The target is a glutaredoxin domain-containing protein from Paramecium, and the sequence used may be just one domain of it. The site lies mainly on the helices near its C-terminus, together with a neighbouring strand and loops.

Target sequence: MQVLTPADLKSDKKVILYGATHCPYCSKAKALLTSLNVEFEYRGTDVSAQFEKEREALGKHLEYETIPMIFVNNQFIGGNSDLHELHEKGGLLPLLK

Starting nanobody (VHH): EVQLLESGGGEVQPGGSLRLSCAASGFAISDYIMSWYRQAPGKQREWVSIINIDGQTYYAESVKGRFTISRDNAKNTLYLQMSSLRAEDTAVYYCAKLDLYMSRRGRLQTTLVWGQGTLVTVKP

Predicted structure:
């Protein structure tokens, strides 16, 4: 019902990305996922008051205040640089099966 | 003590084949994500193949269709079968154990443990 922690996240996709239009790091994160043929649910905080409330609550819980905010299997990855690092260290694809 | 010992490197002609082995001790390879990395002179170390705990495999685009990762859980040994070798495959190859964990702040983190490496040279 209400999203307060990563465990509350619900999606038919393994990846959830909170971001906004005209966010360069959000675009870079989407580009990496697309290049790997990874489907993700995009939650636009600039076009949905509900998604902005979710982002804010998750940010308080995680002590993380920037976008993108990226989750894989309800686990918080971080932002764009964290997603790229996870991929470079060989951890991203095994999480996605 | 966790140890990874690579072997099987050597010199090979272009188009040739080579099989690398990684003998693991101190842990069961079936419990971890295992990978092969390589580091060419002057370049950063990069993964080329990964085998997940459930046996699913992943390959870097540069080696897809030419390299095959496999493991023998009874021998606790990881393998990399390399074929159609090219000059750009010249590198030190490392076996790696990947550990994923949640940090105290709830962010997923990674730790890699490496072997000593084995040199593969593809001759002109």
């Amino acid at each position: 019902m209400q999203v307060l922690t990563p465990a509350d996240l619900k999606s038919d996709k393994k990846v959830i990305l909170y971001g906004a239009t005209h966010c360069p790091y959000c675009s870079k994160a989407k580009a990496l996922l697309t290049s790997l043929n990874v489907e993700f649910e995009y939650r636009g905080t600039d076009v949905s008051a509900q998604f902005e409330k979710e982002r804010e609550a998750l940010g308080k819980h995680l002590e993380y205040e920037t976008i993108p905010m990226i989750f894989v299997n309800n686990q918080f990855i971080g932002g764009n640089s964290d997603l790229h690092e996870l991929h470079e260290k060989g951890g991203l694809l095994p999480l996605l099966k | 003590e966790v140890q990874l010992l690579e072997s099987g490197g050597g010199e090979v002609q272009p188009g040739g084949s080579l099989r690398l082995s990684c003998a693991a001790s101190g842990f069961a390879i079936s419990d971890y994500i295992m990978s092969w990395y390589r580091q060419a002179p002057g370049k950063q170390r990069e993964w080329v193949s990964i085998i997940n705990i459930d046996g699913q495999t992943y390959y870097a685009e540069s080696v897809k269709g030419r390299f095959t990762i496999s493991r023998d859980n009874a021998k606790n040994t990881l393998y990399l079968q390399m074929s159609s070798l090219r000059a750009e495959d010249t590198a030190v190859y490392y076996c790696a154990k990947l550990d994923l964990y949640m940090s105290r702040r709830g962010r997923l983190q990674t730790t890699l443990v490496w072997g000593q490496g084995t040199l593969v040279t593809v001759k002109p």

Every verdict on binding comes from a calculation on a predicted interface, so neither structures nor outcomes are measured. Residues are numbered sequentially along each chain, without an antibody numbering scheme. Each design is made from, and compared with, the parent sequence, meaning the best design so far.

## Design 1: position 52

Asn52, in the binder's CDR2, rests against target Pro94 and hydrogen-bonds to its backbone. What happens on changing asparagine 52 to tyrosine?

Prediction: Predicted affinity falls sharply. The binder can no longer be placed reliably, so there are no new contacts to read. The ring may be too large for this spot.

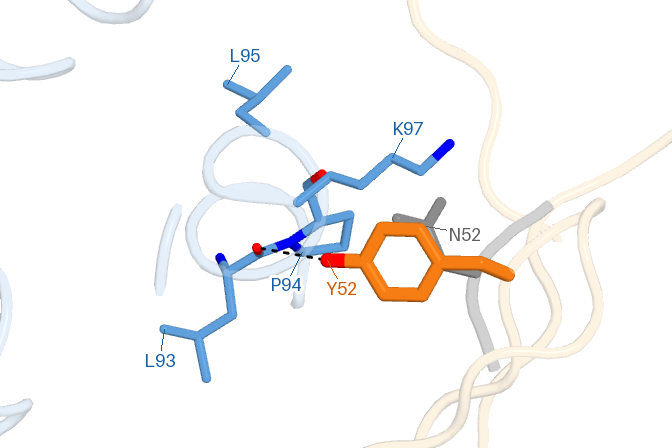
Asparagine 52 to tyrosine near target Pro94 and Lys97, with the old side chain gray, the new one orange and target residues blue. The close-ups each come from a single predicted structure, whose polar contacts are dashed; the text follows the consensus of the predictions, so the two can differ.

## Design 2: positions 58, 107 and 112

Binder Tyr58 touches target Leu93 and Pro94, and binder Leu112 touches target Lys89. Binder Arg107 meets target Tyr64, Phe76 and Ile77 and forms a salt bridge with Asp82. What comes of changing tyrosine 58 to tryptophan, arginine 107 to glycine and leucine 112 to aspartate?

Prediction: The calculation strongly disfavors the trio. No dependable arrangement of the complex emerges, and the loss cannot be assigned to one edit.

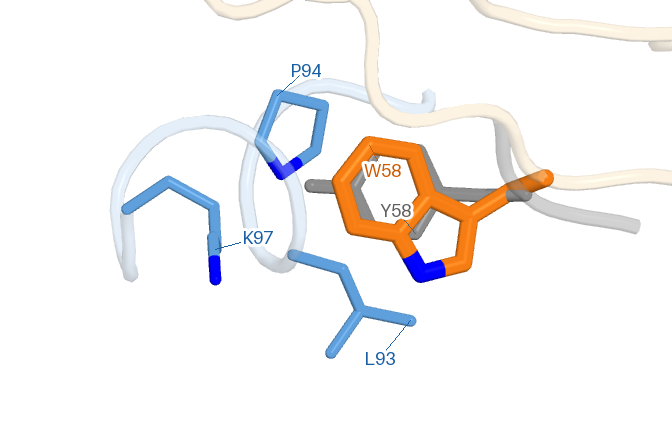
Tyrosine 58 to tryptophan beside target Leu93, Pro94 and Lys97.

## Design 3: position 107

Arg107, in the binder's CDR3, lies along the target strand and pairs with target Asp82. Does changing arginine 107 to lysine, which keeps the charge, matter?

Prediction: The design is predicted to bind better and becomes the parent sequence. Lys107 keeps the salt bridge and touches target Phe76, Ile77, Gly78 and Asp82, but no longer Tyr64. Binder Leu108 gains contact with target Leu86, suggesting that the slimmer side chain lets the loop settle more closely.

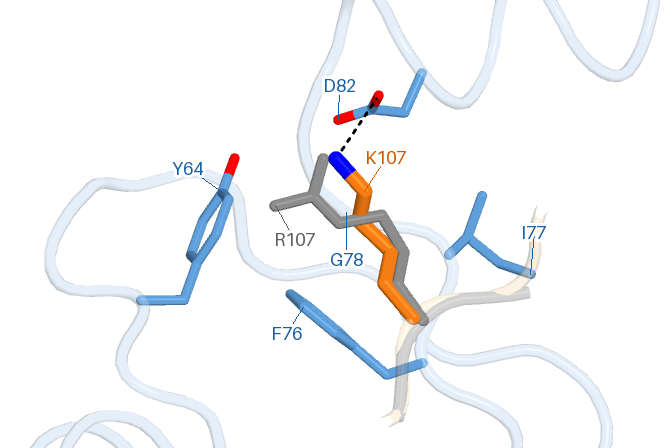
Arginine 107 to lysine among target Tyr64, Phe76, Ile77, Gly78 and Asp82.

## Design 4: position 105

Binder Arg105, also in CDR3, leans on target Glu63 and forms a salt bridge with it. How does changing arginine 105 to tyrosine fare?

Prediction: Predicted affinity falls steeply. Tyr105 makes no lasting contact with the target. The rigid ring may be unable to lie against this loop, so the lost charge need not be the cause.

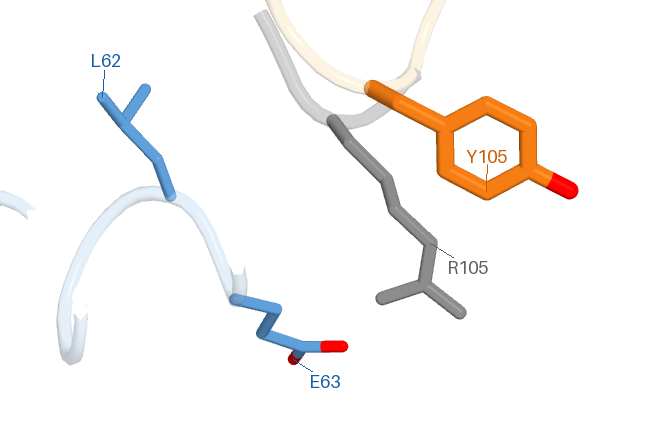
Arginine 105 to tyrosine near target Leu62 and Glu63.

## Design 5: position 52

In the parent sequence, binder Asn52 touches target Pro94. What follows from changing asparagine 52 to aspartate?

Prediction: The calculation favors this edit, and it is carried forward. Asp52 still touches target Pro94 and adds a salt bridge with Lys97, while binder Lys107 loses contact with target Gly78. Aspartate plausibly suits the spot by complementing the lysine without adding bulk, though the bridge itself may not explain the gain.

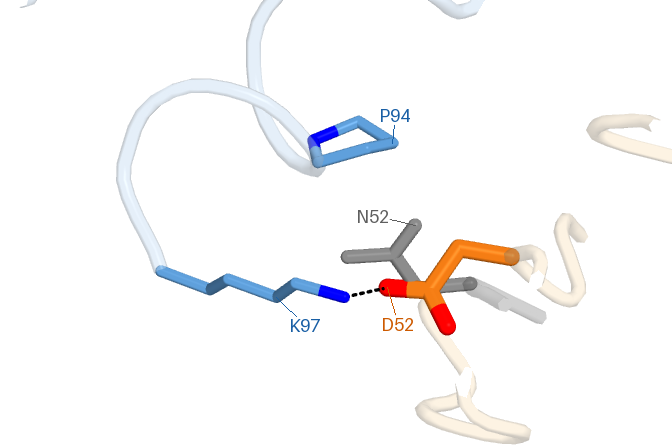
Asparagine 52 to aspartate beside target Pro94 and Lys97.

## Design 6: positions 100, 105 and 111

In the binder's CDR3, Leu100 touches target Leu95, Arg105 pairs with target Glu63, and Thr111 has no regular partner. What is the effect of changing leucine 100 to methionine, arginine 105 to leucine and threonine 111 to glutamate?

Prediction: Predicted affinity rises, and all three edits enter the parent sequence. Met100 touches target Leu95, Leu105 rests on target Glu63 without a salt bridge, and Glu111 makes no persistent contact. Flexible methionine may fit its nonpolar partner better, but no edit can be credited alone.

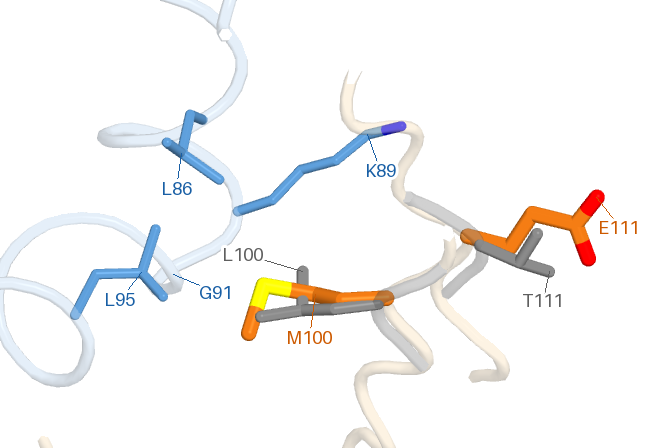
Leucine 100 to methionine and threonine 111 to glutamate, with target Leu86, Lys89, Gly91 and Leu95.

## Design 7: position 33

Ile33, in the binder's CDR1, sits against target Pro94. What does trimming isoleucine 33 to valine do?

Prediction: Predicted affinity is about unchanged, and the parent sequence stays. Val33 still reaches the proline, although binder Leu98 loses touch with target Lys89. The extra carbon of isoleucine appears dispensable.

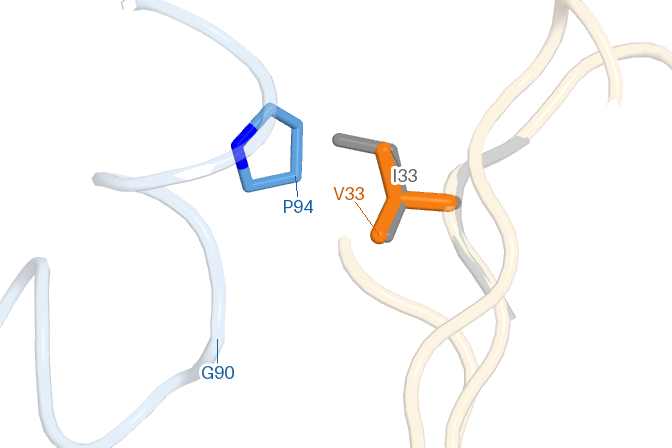
Isoleucine 33 to valine near target Gly90 and Pro94.

## Design 8: position 52

Binder Asp52 touches target Pro94 and pairs with target Lys97. What if the side chain is removed by changing aspartate 52 to glycine?

Prediction: The design is predicted to bind about equally well, and Asp52 stays. Gly52 has no lasting target contact, and binder Leu98 parts from target Lys89. The salt bridge seems to be worth little overall, perhaps because water competes for both charges.

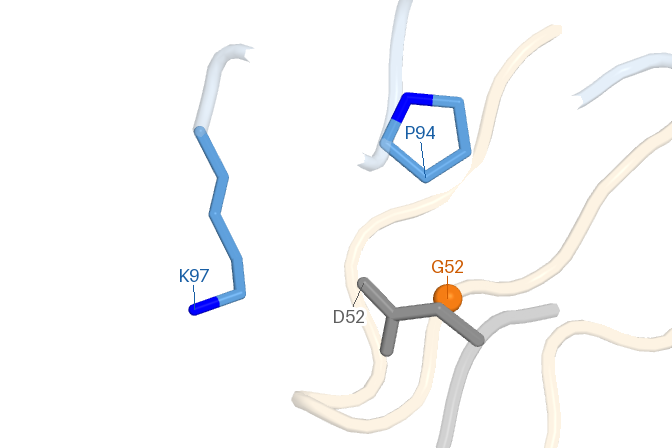
Aspartate 52 to glycine beside target Pro94 and Lys97.

## Design 9: positions 50, 58 and 98

On the binder, Ile50 covers target Gly90, Tyr58 meets target Leu93 and Pro94, and Leu98 touches target Lys89. How does the complex respond to changing isoleucine 50 to methionine, tyrosine 58 to lysine and leucine 98 to tyrosine?

Prediction: This combination is predicted to bind far worse. The binder's placement becomes uncertain, so contacts cannot show which edit is responsible.

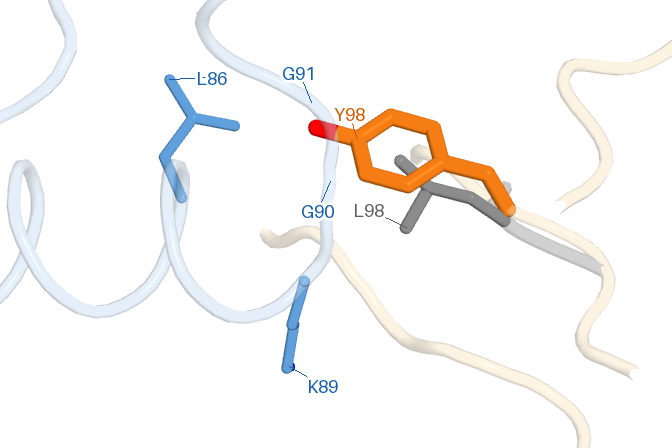
Leucine 98 to tyrosine, laid onto the parent's pose, with target Leu86, Lys89, Gly90 and Gly91.

## Design 10: position 52

Binder Asp52 contacts target Pro94 and Lys97. What results from lengthening aspartate 52 to glutamate?

Prediction: Predicted affinity falls a long way. Glu52 keeps both contacts and the salt bridge, so these do not explain the drop. Taken with tyrosine and glycine, the result suggests that size matters more here than charge.

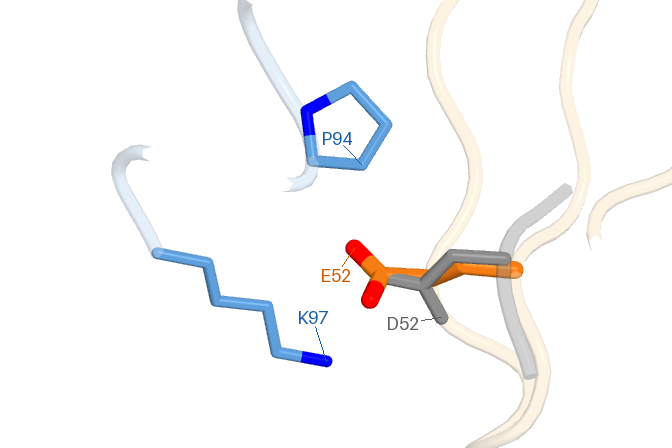
Aspartate 52 to glutamate next to target Pro94 and Lys97.

## Design 11: position 50

Ile50, in the binder's CDR2, lies over target Gly90. How does changing isoleucine 50 to tyrosine turn out?

Prediction: The edit is heavily disfavored by the calculation. Tyr50 touches target Gly90 and Pro94, and binder Tyr58 gains a hydrogen bond to target Lys97. However, the binder's framework residues Tyr37 and Trp47 lose their hydrogen bonds to the backbone of target Lys89 and His87, respectively. The ring probably wedges the framework away from the helix.

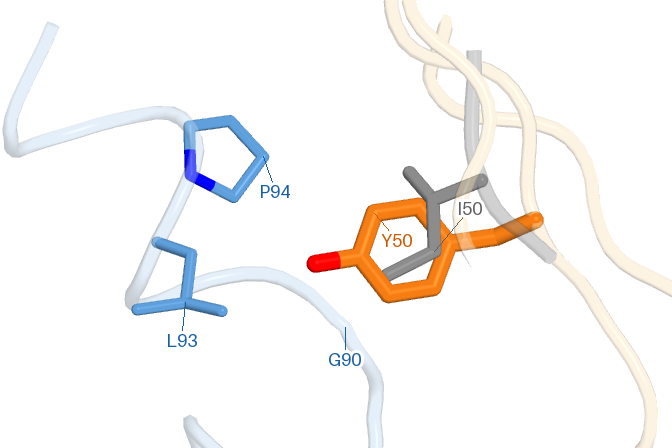
Isoleucine 50 to tyrosine near target Gly90, Leu93 and Pro94.

## Design 12: position 112

Leu112, late in the binder's CDR3, rests against target Lys89. What happens on changing leucine 112 to tyrosine?

Prediction: The design is predicted to bind much worse. Tyr112 keeps the contact and adds a hydrogen bond to that lysine's backbone, but binder Trp47 loses its hold on target His87 and Glu88. The larger side chain seems to buy a local bond at the framework's expense.

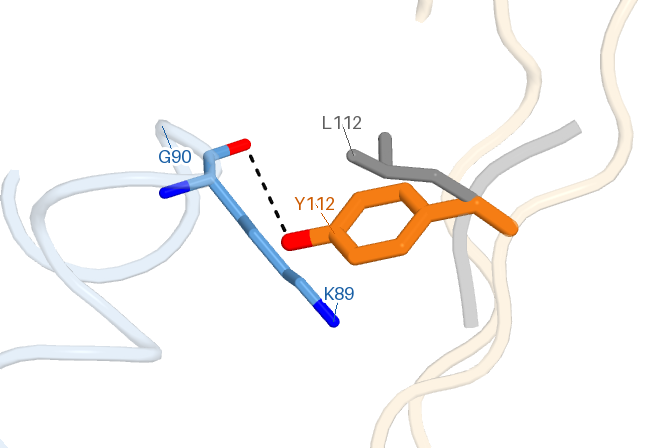
Leucine 112 to tyrosine beside target Lys89 and Gly90.

## Design 13: position 111

Binder Glu111 has no regular partner on the target. Does shortening glutamate 111 to aspartate make a difference?

Prediction: The calculation is roughly indifferent, and Glu111 stays. Asp111 also lacks a lasting contact, which probably explains why its length matters little.

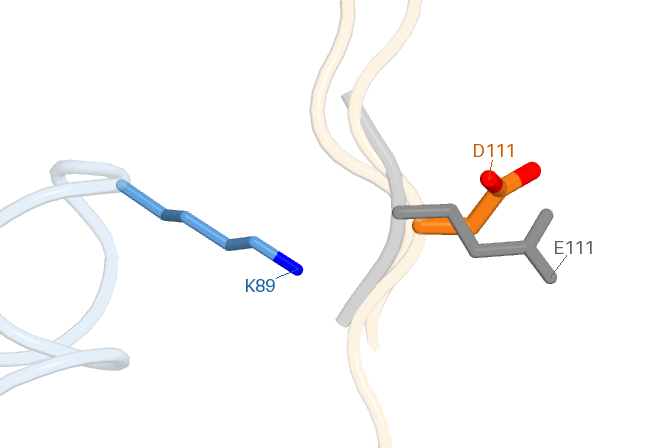
Glutamate 111 to aspartate, with target Lys89.

## Design 14: positions 33, 105 and 110

On the binder, Ile33 touches target Pro94, Leu105 touches target Glu63, and Thr110 hydrogen-bonds to target Lys89 through both backbone and side chain. What comes of changing isoleucine 33 to leucine, leucine 105 to isoleucine and threonine 110 to tyrosine?

Prediction: Predicted affinity falls sharply. Leu33 keeps its contact, while Ile105 only grazes target His61, Leu62 and Glu63. Tyr110 meets target Leu86 and Lys89 but hydrogen-bonds to Glu85 instead. Binder Tyr37, Asp52 and Leu98 also lose interactions. The bulky tyrosine may shift the interface, though its effect is not isolated.

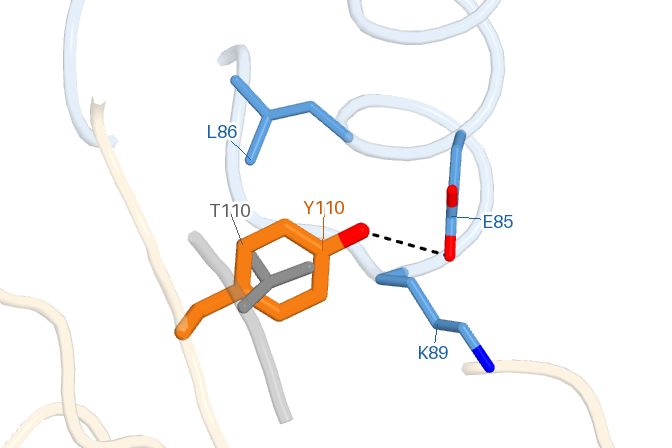
Threonine 110 to tyrosine among target Glu85, Leu86 and Lys89.

## Design 15: position 107

Binder Lys107 lies along target Phe76 and Ile77 and pairs with Asp82. What is the effect of changing lysine 107 to isoleucine?

Prediction: The calculation disfavors it. Ile107 gives up those partners for target Leu62. Binder Leu105 leaves target Glu63, and new hydrogen bonds link the backbones of binder Leu105 and Gly106 to target His61 and Phe76, respectively. The rearranged loop apparently cannot compensate for losing a long, positively charged side chain.

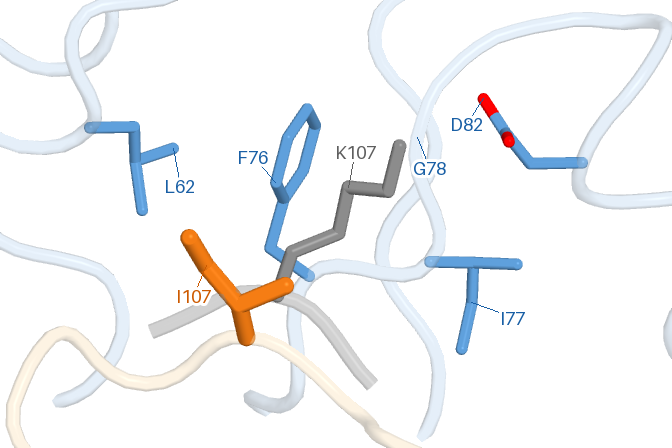
Lysine 107 to isoleucine, with target Leu62, Phe76, Ile77 and Asp82.

## Design 16: positions 50, 108 and 112

Binder Ile50 and Leu112 touch target Gly90 and Lys89, respectively. Binder Leu108 meets target Ile77 and Leu86 and bonds backbone to backbone with Phe76. What follows from changing isoleucine 50 to phenylalanine, leucine 108 to isoleucine and leucine 112 to glutamate?

Prediction: The design is predicted to bind far worse. Ile108 keeps the backbone bond and touches target Gln75 and Ile77, and Glu112 still meets target Lys89. Phe50 finds no stable partner, and binder Tyr37 loses its bonds to the backbone of target Glu88 and Lys89. This resembles tyrosine at position 50, but any of the edits could contribute.

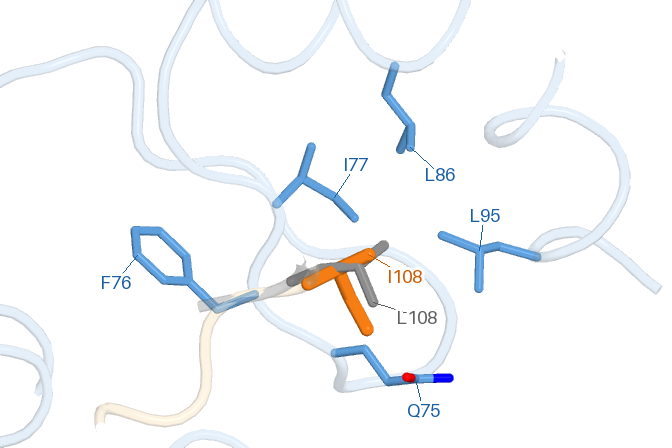
Leucine 108 to isoleucine near target Gln75, Phe76, Ile77 and Leu86.

## Design 17: positions 105, 107 and 109

On the binder, Leu105 touches target Glu63, Lys107 engages target Phe76, Ile77 and Asp82, and Gln109 has no regular partner. How does changing leucine 105 to arginine, lysine 107 to arginine and glutamine 109 to leucine fare?

Prediction: Predicted affinity falls. Arg105 and Arg107 form salt bridges with target Glu63 and Asp82, Leu109 remains unengaged, and binder Met100 loses target Leu95. The drop agrees with the earlier preference for lysine at 107, although these edits cannot be separated.

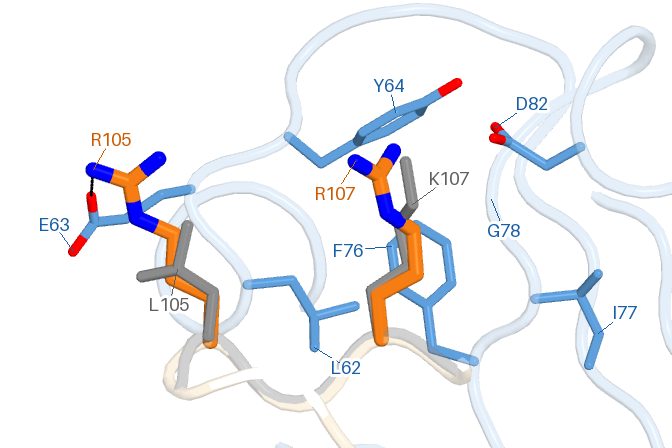
Lysine 107 to arginine and leucine 105 to arginine, with target Glu63, Phe76, Ile77 and Asp82.

## Design 18: position 112

Binder Leu112 sits against target Lys89. What does changing leucine 112 to phenylalanine do?

Prediction: The calculation strongly disfavors the edit. Phe112 keeps the contact, but binder Trp47 loses target His87 and Glu88, just as with tyrosine. The ring's bulk, rather than tyrosine's hydroxyl, is the likely problem.

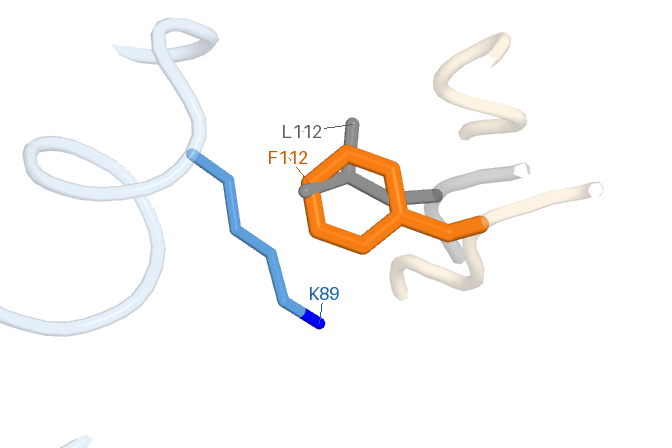
Leucine 112 to phenylalanine beside target Lys89.

## What the predictions favor

Design 6 is the best overall and is predicted to bind far better than the start. It carries asparagine 52 to aspartate, leucine 100 to methionine, arginine 105 to leucine, arginine 107 to lysine and threonine 111 to glutamate, and its interface is modelled with confidence.

Final sequence: EVQLLESGGGEVQPGGSLRLSCAASGFAISDYIMSWYRQAPGKQREWVSIIDIDGQTYYAESVKGRFTISRDNAKNTLYLQMSSLRAEDTAVYYCAKLDMYMSRLGKLQTELVWGQGTLVTVKP

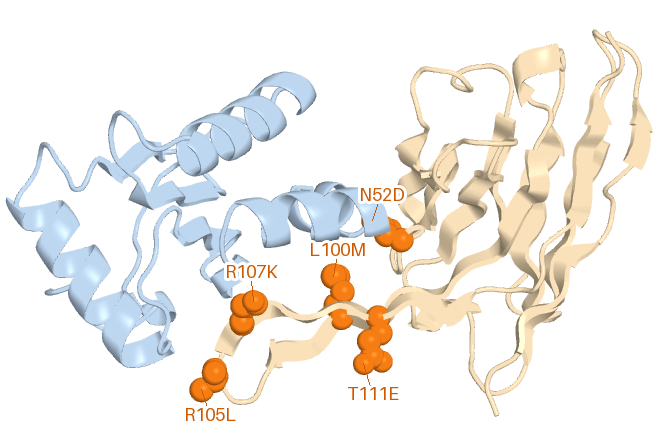
The final complex, with the target pale blue, the binder pale orange and side chains that differ from the start as orange spheres.

The predictions favor a binder whose framework Tyr37 and Trp47 hydrogen-bond to the target backbone from His87 to Lys89. Neither is edited directly, but losing their bonds repeatedly accompanies large falls in predicted affinity. Nearby, aliphatic Ile50 and Leu112 suit target Gly90 and Lys89, and binder Thr110 supplies further hydrogen bonds to that lysine.

Along the target strand, lysine is the preferred residue at binder position 107, where it reaches target Asp82, while binder Leu108 pairs with the backbone of target Phe76. Around target Leu93 to Lys97, the favored binder has a small residue at 52, either aspartate or glycine, and nonpolar contacts from Tyr58, Met100 and isoleucine or valine at 33. Binder position 105 can do without a charge, and 111 accepts either acidic residue.

The calculations argue against aromatic rings at binder positions 50, 52, 105 and 112, glutamate at 52, and isoleucine at 107. A new hydrogen bond or salt bridge does not by itself signal higher predicted affinity, especially when the framework loses its grip on the helix.